Mutating a minibinder against a Maritimibacter ArsR/SmtB family transcription factor

The target is an ArsR/SmtB family transcription factor from Maritimibacter: MSLVQTFAALADPTRLALVSQLAGGPANVSELSEAHSLSQPAISKHLKVLEKAGLIETTVQGQTRPRKLVANNLQQVDLWLNAFRSLWDARLDRLGDFLDDGEDLQ

The starting binder, and first working design, is: MTDEELRARLRAAGLPEVADYLVPRAPGDDPEFWDTPAGRLQAAAFRVLRALSPATNRRYLELAERIRELVPRSQ

The predicted pose of the binder on its target:
């Protein structure tokens, strides 16, 4: 799984919102379309991008085809993001200190 | 103070990524870094981080606004 491909798939507001909803449980295209105020073809296009990146998969439940997160691949993203988050939290804290100490910055 | 001067001070303080990401460039500057694969990955990853961590996003927005108040707004 390529991190470049994975973050490219996630770096879209709609696809991030879809992943966030799927973190609460599987959902089919009709449910996602309604929740996000997008047509079913538009939702299906976004879901295909996520599925190609290995972030979601399609399951079968009766007459429906719910999408769900691929837990193992999301764990890899989470591990990478933990290190990245630690770096940025430290940078933002130091930026805050820099700005607080620099009243002469104007 | 100028955005170039603020960027230089941030780099001297050990915050080069902050300088590159948050400090606006002069009008007409080419945003070349963010047009590279490395820049696009970093921007995409930080956007994902902000969406997944409300605390990080809130802190980022607060500090970004303070930066904007220090330098002339880019058009």
């Amino acid at each position: 799984m390529s991190l470049v491909q994975t973050f490219a798939a996630l770096a879209d507001p709609t696809r991030l919102a879809l992943v966030s909803q799927l973190a609460g449980g599987p959902a089919n295209v009709s449910e996602l379309s309604e929740a996000h105020s997008l047509s079913q073809p538009a939702i299906s296009k976004h879901l295909k991008v996520l599925e190609k990146a290995g972030l979601i998969e399609t399951t079968v439940q009766g007459q429906t085809r719910p999408r769900k997160l691929v837990a193992n691949n999301l764990q890899q993203v989470d591990l990478w993001l933990n290190a990245f988050r630690s770096l940025w939290d430290a940078r933002l804290d130091r930026l805050g200190d820099f700005l607080d100490d620099g009243e002469d910055l104007q | 103070m100028t955005d170039e001067e603020l960027r230089a001070r941030l780099r001297a303080a050990g915050l080069p990524e902050v300088a590159d990401y948050l400090v606006p460039r002069a009008p007409g500057d080419d945003p070349e870094f963010w047009d590279t694969p490395a820049g696009r990955l970093q921007a995409a990853a930080f956007r994902v981080l902000r969406a997944l961590s409300p605390a990080t996003n809130r802190r980022y927005l607060e500090l970004a606004e303070r930066i904007r108040e220090l330098v002339p707004r880019s058009q």

The structures, and the verdicts on whether a mutation strengthens, weakens or maintains binding, all come from computation rather than measurement.

What does L52M do in the binder's third helix, where leucine only grazes target L81?

Result: Predicted affinity is much lower, and the variant cannot be placed reliably on the target. So light an original contact does not explain the drop.

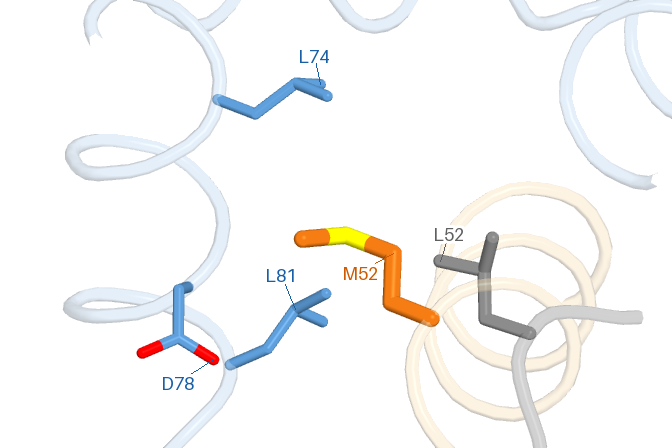
L52M is shown with the old side chain in gray, the new one in orange, and target L74, D78 and L81 in blue. Throughout, dashed lines are the polar contacts of just the one model drawn; a bond that most other predictions lack is treated as absent in the text.

How does L15M+L63F+R66H fare? Binder loop residue L15 rests against target R91, R94 and L95. In the fourth helix, L63 meets target L92 and L95, while R66 touches target L99 and forms a salt bridge with D100.

Result: Predicted affinity falls sharply, with no dependable binding geometry. Crowding among the leucines or loss of the salt bridge could contribute, but the effects cannot be separated.

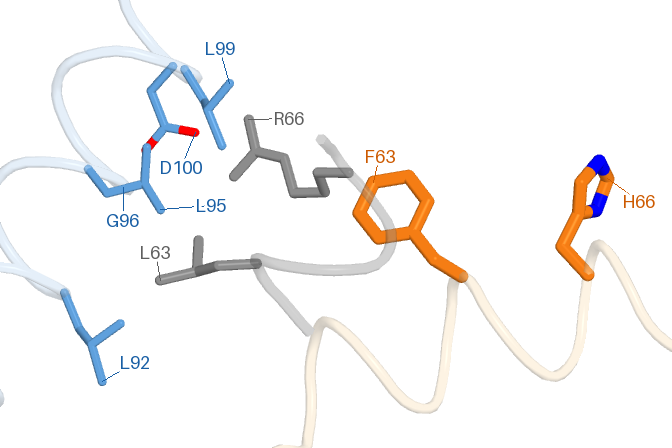
L63F and R66H are overlaid on the earlier pose beside target L92, L95, L99 and D100.

What about L10V+V48T+R59L? In the binder's first, third and fourth helices respectively, L10 contacts target F98, V48 sits against target F7, L10 and A11, and R59 lies along target L92.

Result: The variant has far lower predicted affinity and an uncertain placement. A shorter side chain at 10 or a hydroxyl in the nonpolar patch at 48 may hurt, though no mutation is isolated.

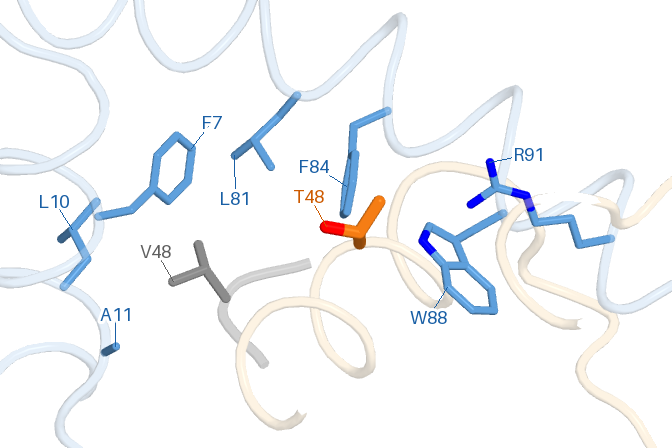
V48T is overlaid on the earlier pose, with target residues including F7, L10 and A11.

What happens with R9M, replacing a first-helix arginine that leans on target F98 and L105?

Result: Predicted affinity is much lower, and no trustworthy complex emerges. Methionine keeps a long, flexible chain, which suggests that arginine's charged tip matters too.

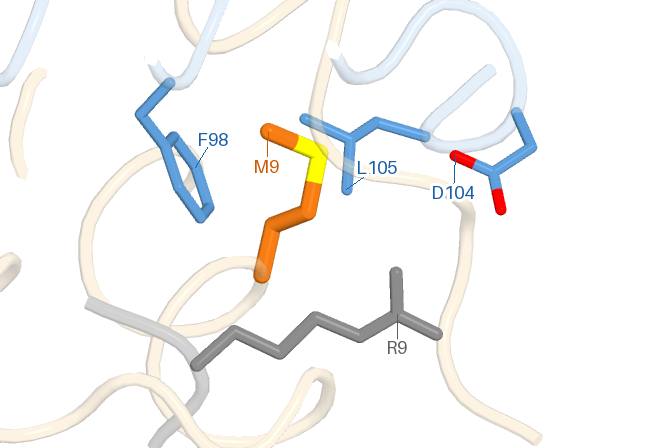
R9M is superimposed on the earlier pose near target F98, D104 and L105.

And R9D, at that same contact with target F98 and L105?

Result: Predicted affinity is again far lower, with the binding mode unresolved. Short, negative aspartate probably cannot cover these residues and may be repelled by the target's acidic tail.

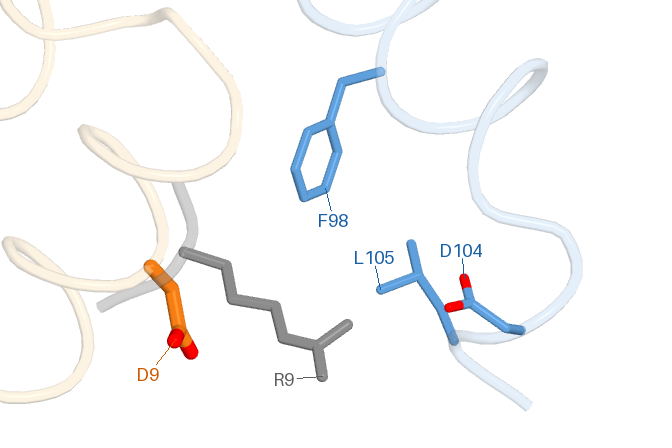
R9D is superimposed on the earlier pose near target F98, D104 and L105.

What does V48F do where the binder's valine nestles against target F7, L10 and A11?

Result: Predicted affinity drops steeply, and the ring's contacts cannot be assigned with confidence. A plausible reading is that this site fits a small nonpolar group and lacks room for phenylalanine.

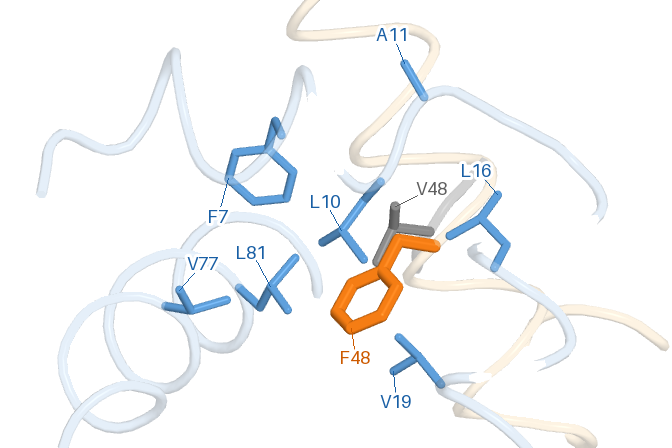
V48F appears among target residues including F7, L10, A11 and L81.

How does L6Y+Q42L+F46Y compare? First-helix L6 touches target F98. In the binder's third helix, Q42 brushes target F84, and F46 lies against target F84 and W88.

Result: Predicted affinity is much lower, without a settled pose. The tyrosines may push hydroxyls into nonpolar contacts, but any of the mutations could be responsible.

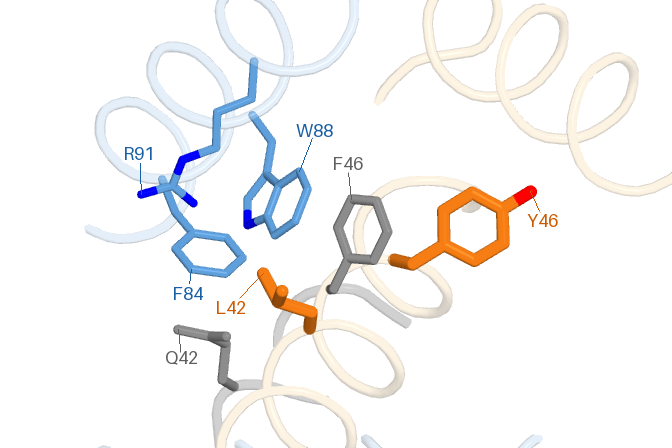
Q42L and F46Y are laid onto the earlier pose beside target F84, W88 and R91.

What follows from R47L, at a third-helix arginine that just reaches target A11?

Result: A large loss of affinity is predicted, and the binder's position becomes uncertain. The faint original contact offers no clear explanation.

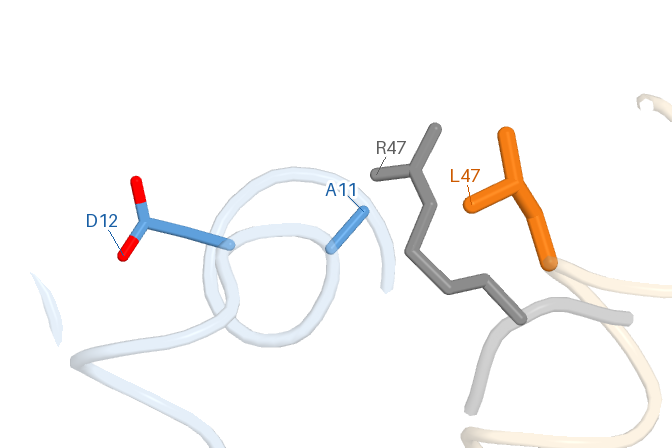
R47L is laid onto the earlier pose near target A11 and D12.

What about A45M, where the binder's third helix presses an alanine against target F7, W80 and F84?

Result: Predicted affinity is lower, so the starting binder remains the working design. M45 meets the same aromatic residues, and binder V48 gains contact with target L81. Alanine probably allows a closer fit of the helix against these rings.

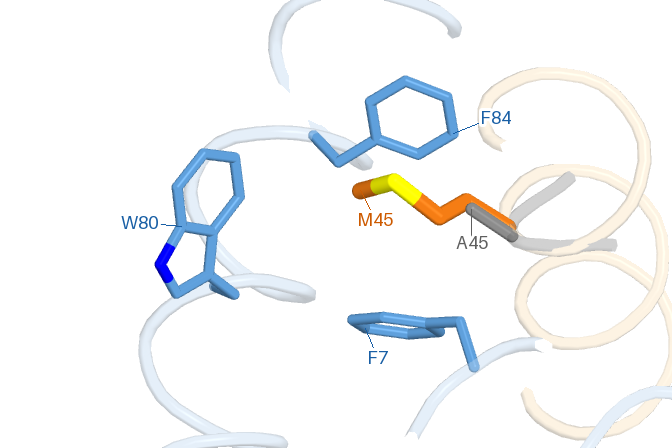
A45M is shown with target F7, W80 and F84.

What does L22I change in the second helix, where leucine makes only glancing contact with target L95?

Result: Predicted affinity is higher, and L22I enters the working design. I22 now rests against target W88, while binder L15 loses its contact with target L95. Isoleucine branches closer to the backbone, which may present its nonpolar surface better to the tryptophan.

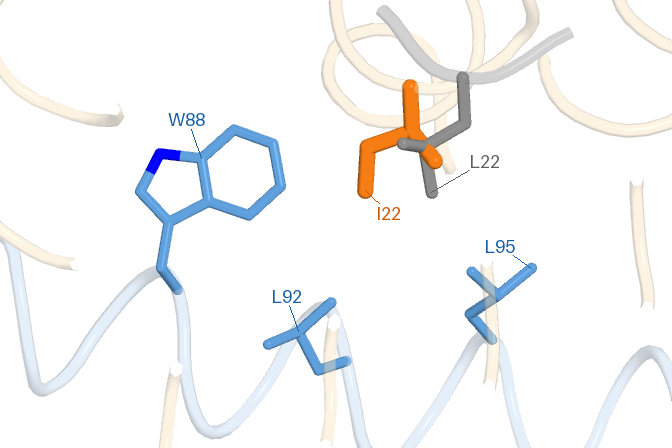
L22I is shown with target W88, L92 and L95.

How does M1W+R9I+I67V fare on this background? The binder's terminal M1 touches target L105, and fourth-helix I67 meets target L95. Binder R9 contacts target F98 and L105, and here forms a salt bridge with target D104 and a hydrogen bond to its backbone.

Result: Predicted affinity is far lower, with no reliable arrangement of the chains. Isoleucine cannot make arginine's polar bonds, a likely cost given the earlier replacements at 9, although the other mutations may contribute.

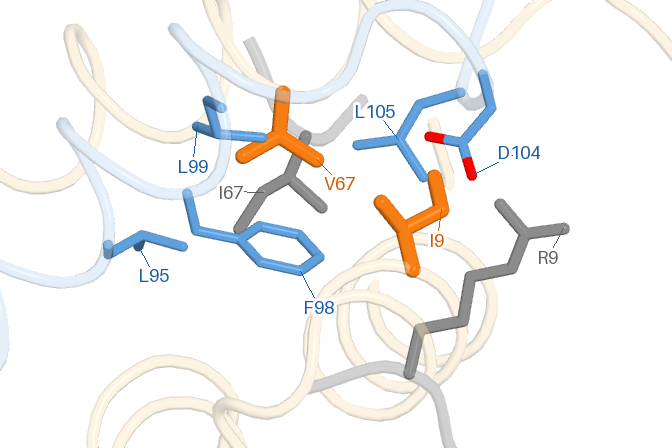
R9I and I67V are overlaid on the earlier pose with target L95, F98, L99, D104 and L105.

What happens with L70F, at a fourth-helix leucine lying against target L105?

Result: The variant is predicted to have much lower affinity, and its placement is doubtful. A rigid, larger ring may fit poorly against the target's tail.

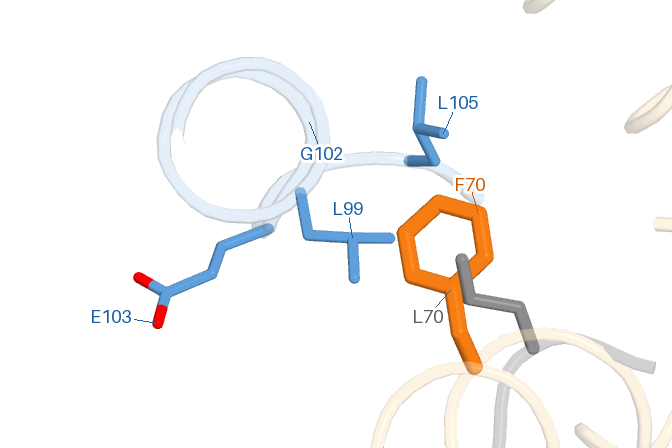
L70F appears near target L99, G102, E103 and L105.

What does Y21F do where a second-helix tyrosine meets target W88?

Result: Predicted affinity is higher, and Y21F joins L22I in the working design. F21 keeps the contact with target W88. The ring seems to be the useful part, and dropping the hydroxyl may make it easier to bury.

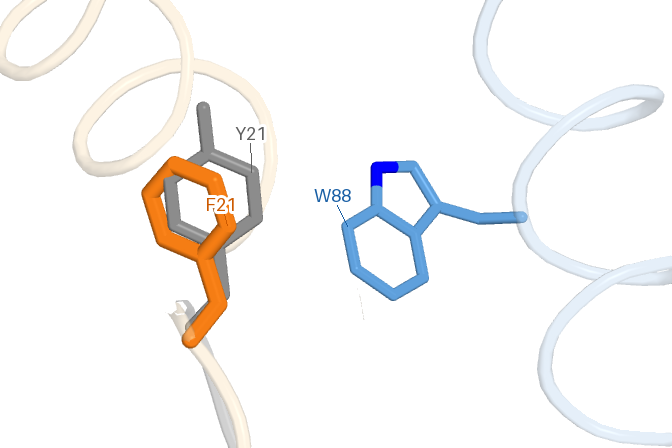
Y21F is shown beside target W88.

What about D30E+D35S+P72A? The binder's two loop aspartates and its fourth-helix proline have no consistent contact with the target.

Result: Higher affinity is predicted, and all three mutations are carried forward. The new residues have no steady target contacts either, but binder R73 gains a hydrogen bond to target Q106. Removing proline may steady the helix there, though the gain can only be credited to the set.

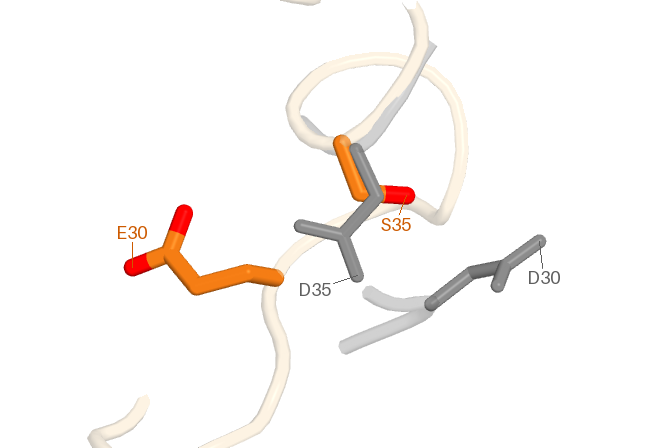
D30E and D35S are shown with the old binder laid onto the new pose and no target residue close enough to draw.

How does L52M behave in the updated working design, where leucine lightly brushes target L16 and L81?

Result: Predicted affinity is much lower, as before, even though M52 now sits against target L81. The contacts do not explain this; leucine may better support the binder's own fold.

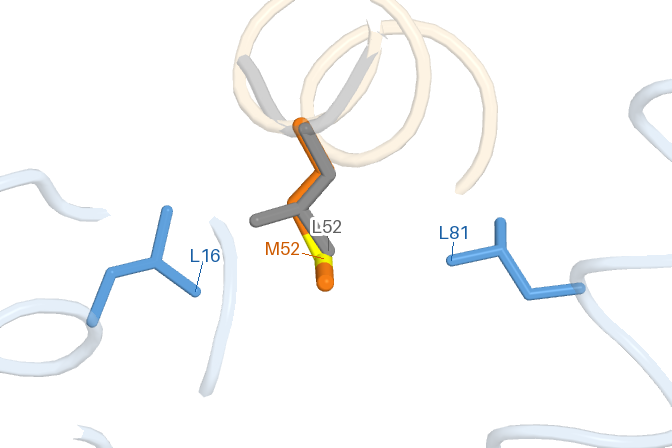
L52M is shown with target L16 and L81.

What comes of Q42W+A44L+F46I in the third helix? Binder Q42 skims target F84 and W88, binder F46 lies against both, and binder A44 meets target F7.

Result: Predicted affinity is far lower, and the complex is poorly defined. Extra bulk at 42 and 44 or the missing ring at 46 could each disturb the fit.

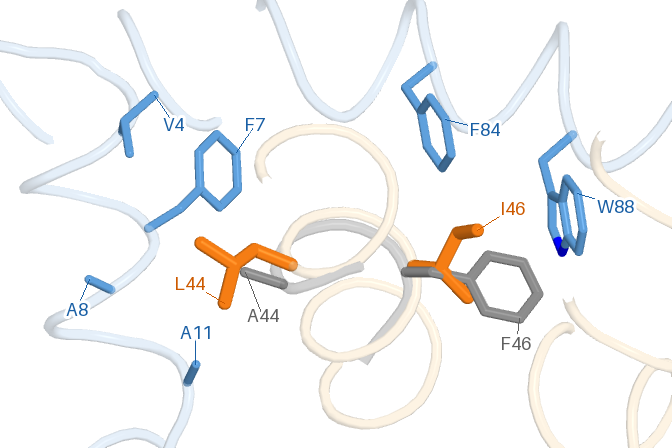
A44L and F46I appear with target residues including F7, F84 and W88.

What does P37R do to a third-helix proline in marginal contact with target V4?

Result: Predicted affinity falls a long way. R37 only grazes target S2 and V4. Binder R66 gains a hydrogen bond to the backbone of target L99, but binder I22 loses target W88. These distant changes suggest that proline helps set the binder's geometry.

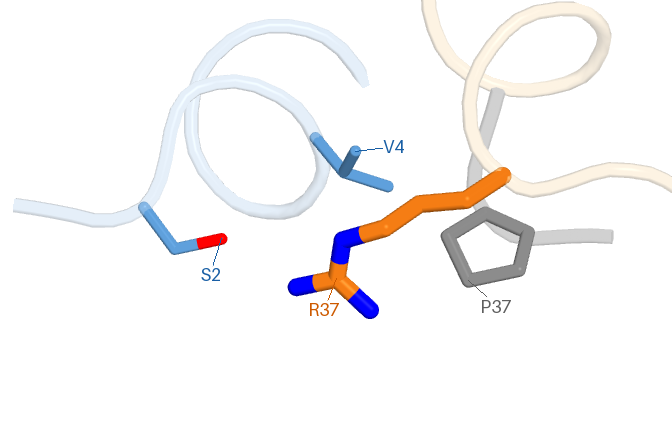
P37R is shown near target S2 and V4.

How does R9A+G14A+R59L compare? Binder R9 touches target F98 and L105 and pairs with the charge of D104. Binder loop residue G14 makes a backbone hydrogen bond to target R94, and binder R59 contacts target L92.

Result: Much lower affinity is predicted, with no convincing bound structure. Losing R9 is again a likely cost, and alanine may strain the glycine loop, but their shares are unknown.

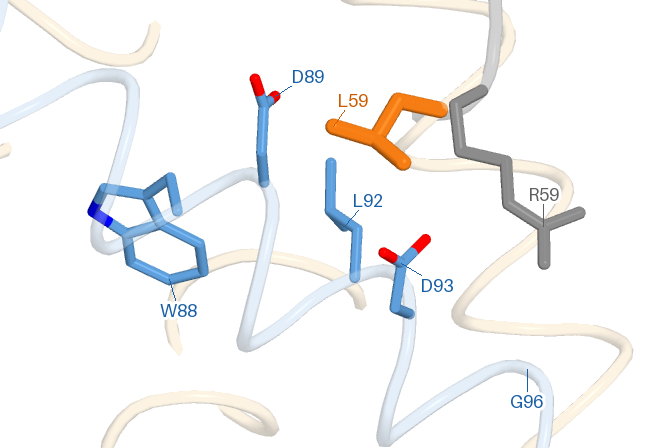
R59L is overlaid on the earlier pose near target W88, D89, L92, D93 and G96.

What happens with S53E, at a binder loop serine on the fringe of target R85?

Result: Predicted affinity is far lower, and no secure pose supports a new salt bridge. The contacts leave the loss unexplained, but a nearby opposite charge evidently does not guarantee a gain.

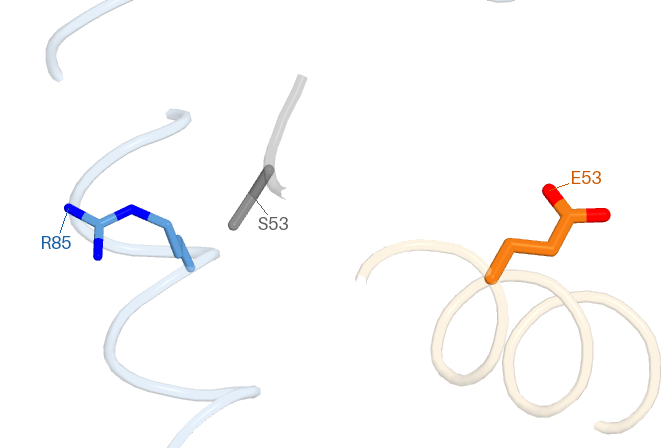
S53E is overlaid on the earlier pose beside target R85.

The best design overall carries Y21F+L22I+D30E+D35S+P72A, with much higher predicted affinity than the start and a confidently modelled interface: MTDEELRARLRAAGLPEVADFIVPRAPGDEPEFWSTPAGRLQAAAFRVLRALSPATNRRYLELAERIRELVARSQ

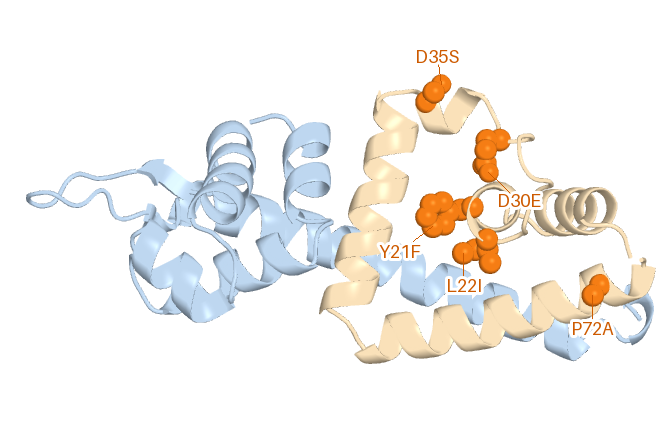
The final complex shows the target in pale blue and the binder in pale orange, with side chains that differ from the start as orange spheres.

What does this target want from a binder? The predictions favor a closely fitted nonpolar surface with polar bonds around it. On the binder's third helix, small A44 and A45, compact V48, aromatic F46, and L41 and L49 cover the target patch around F7, W80 and F84. Target W88 favors phenylalanine over tyrosine at binder 21 and isoleucine over leucine at 22. Binder L6, L10 and A13 surround target F98, while aliphatic V18, L63, I67 and L70 meet the target's L92, L95 and L105.

The favored polar links are salt bridges from binder R9, E17 and R66 to target D104, R91 and D100 respectively. Hydrogen bonds join the binder's backbone at 13 and 14 to target R94, its T56 to target D89, and its R73 to target Q106. Binder E30, S35 and A72 are favored as a group.

The predictions argue against replacing binder R9 or adding bulk at 45, 48 or 70. They also favor keeping binder P37, R47, L52 and S53, where light contact with the target does not mean a position is free to change.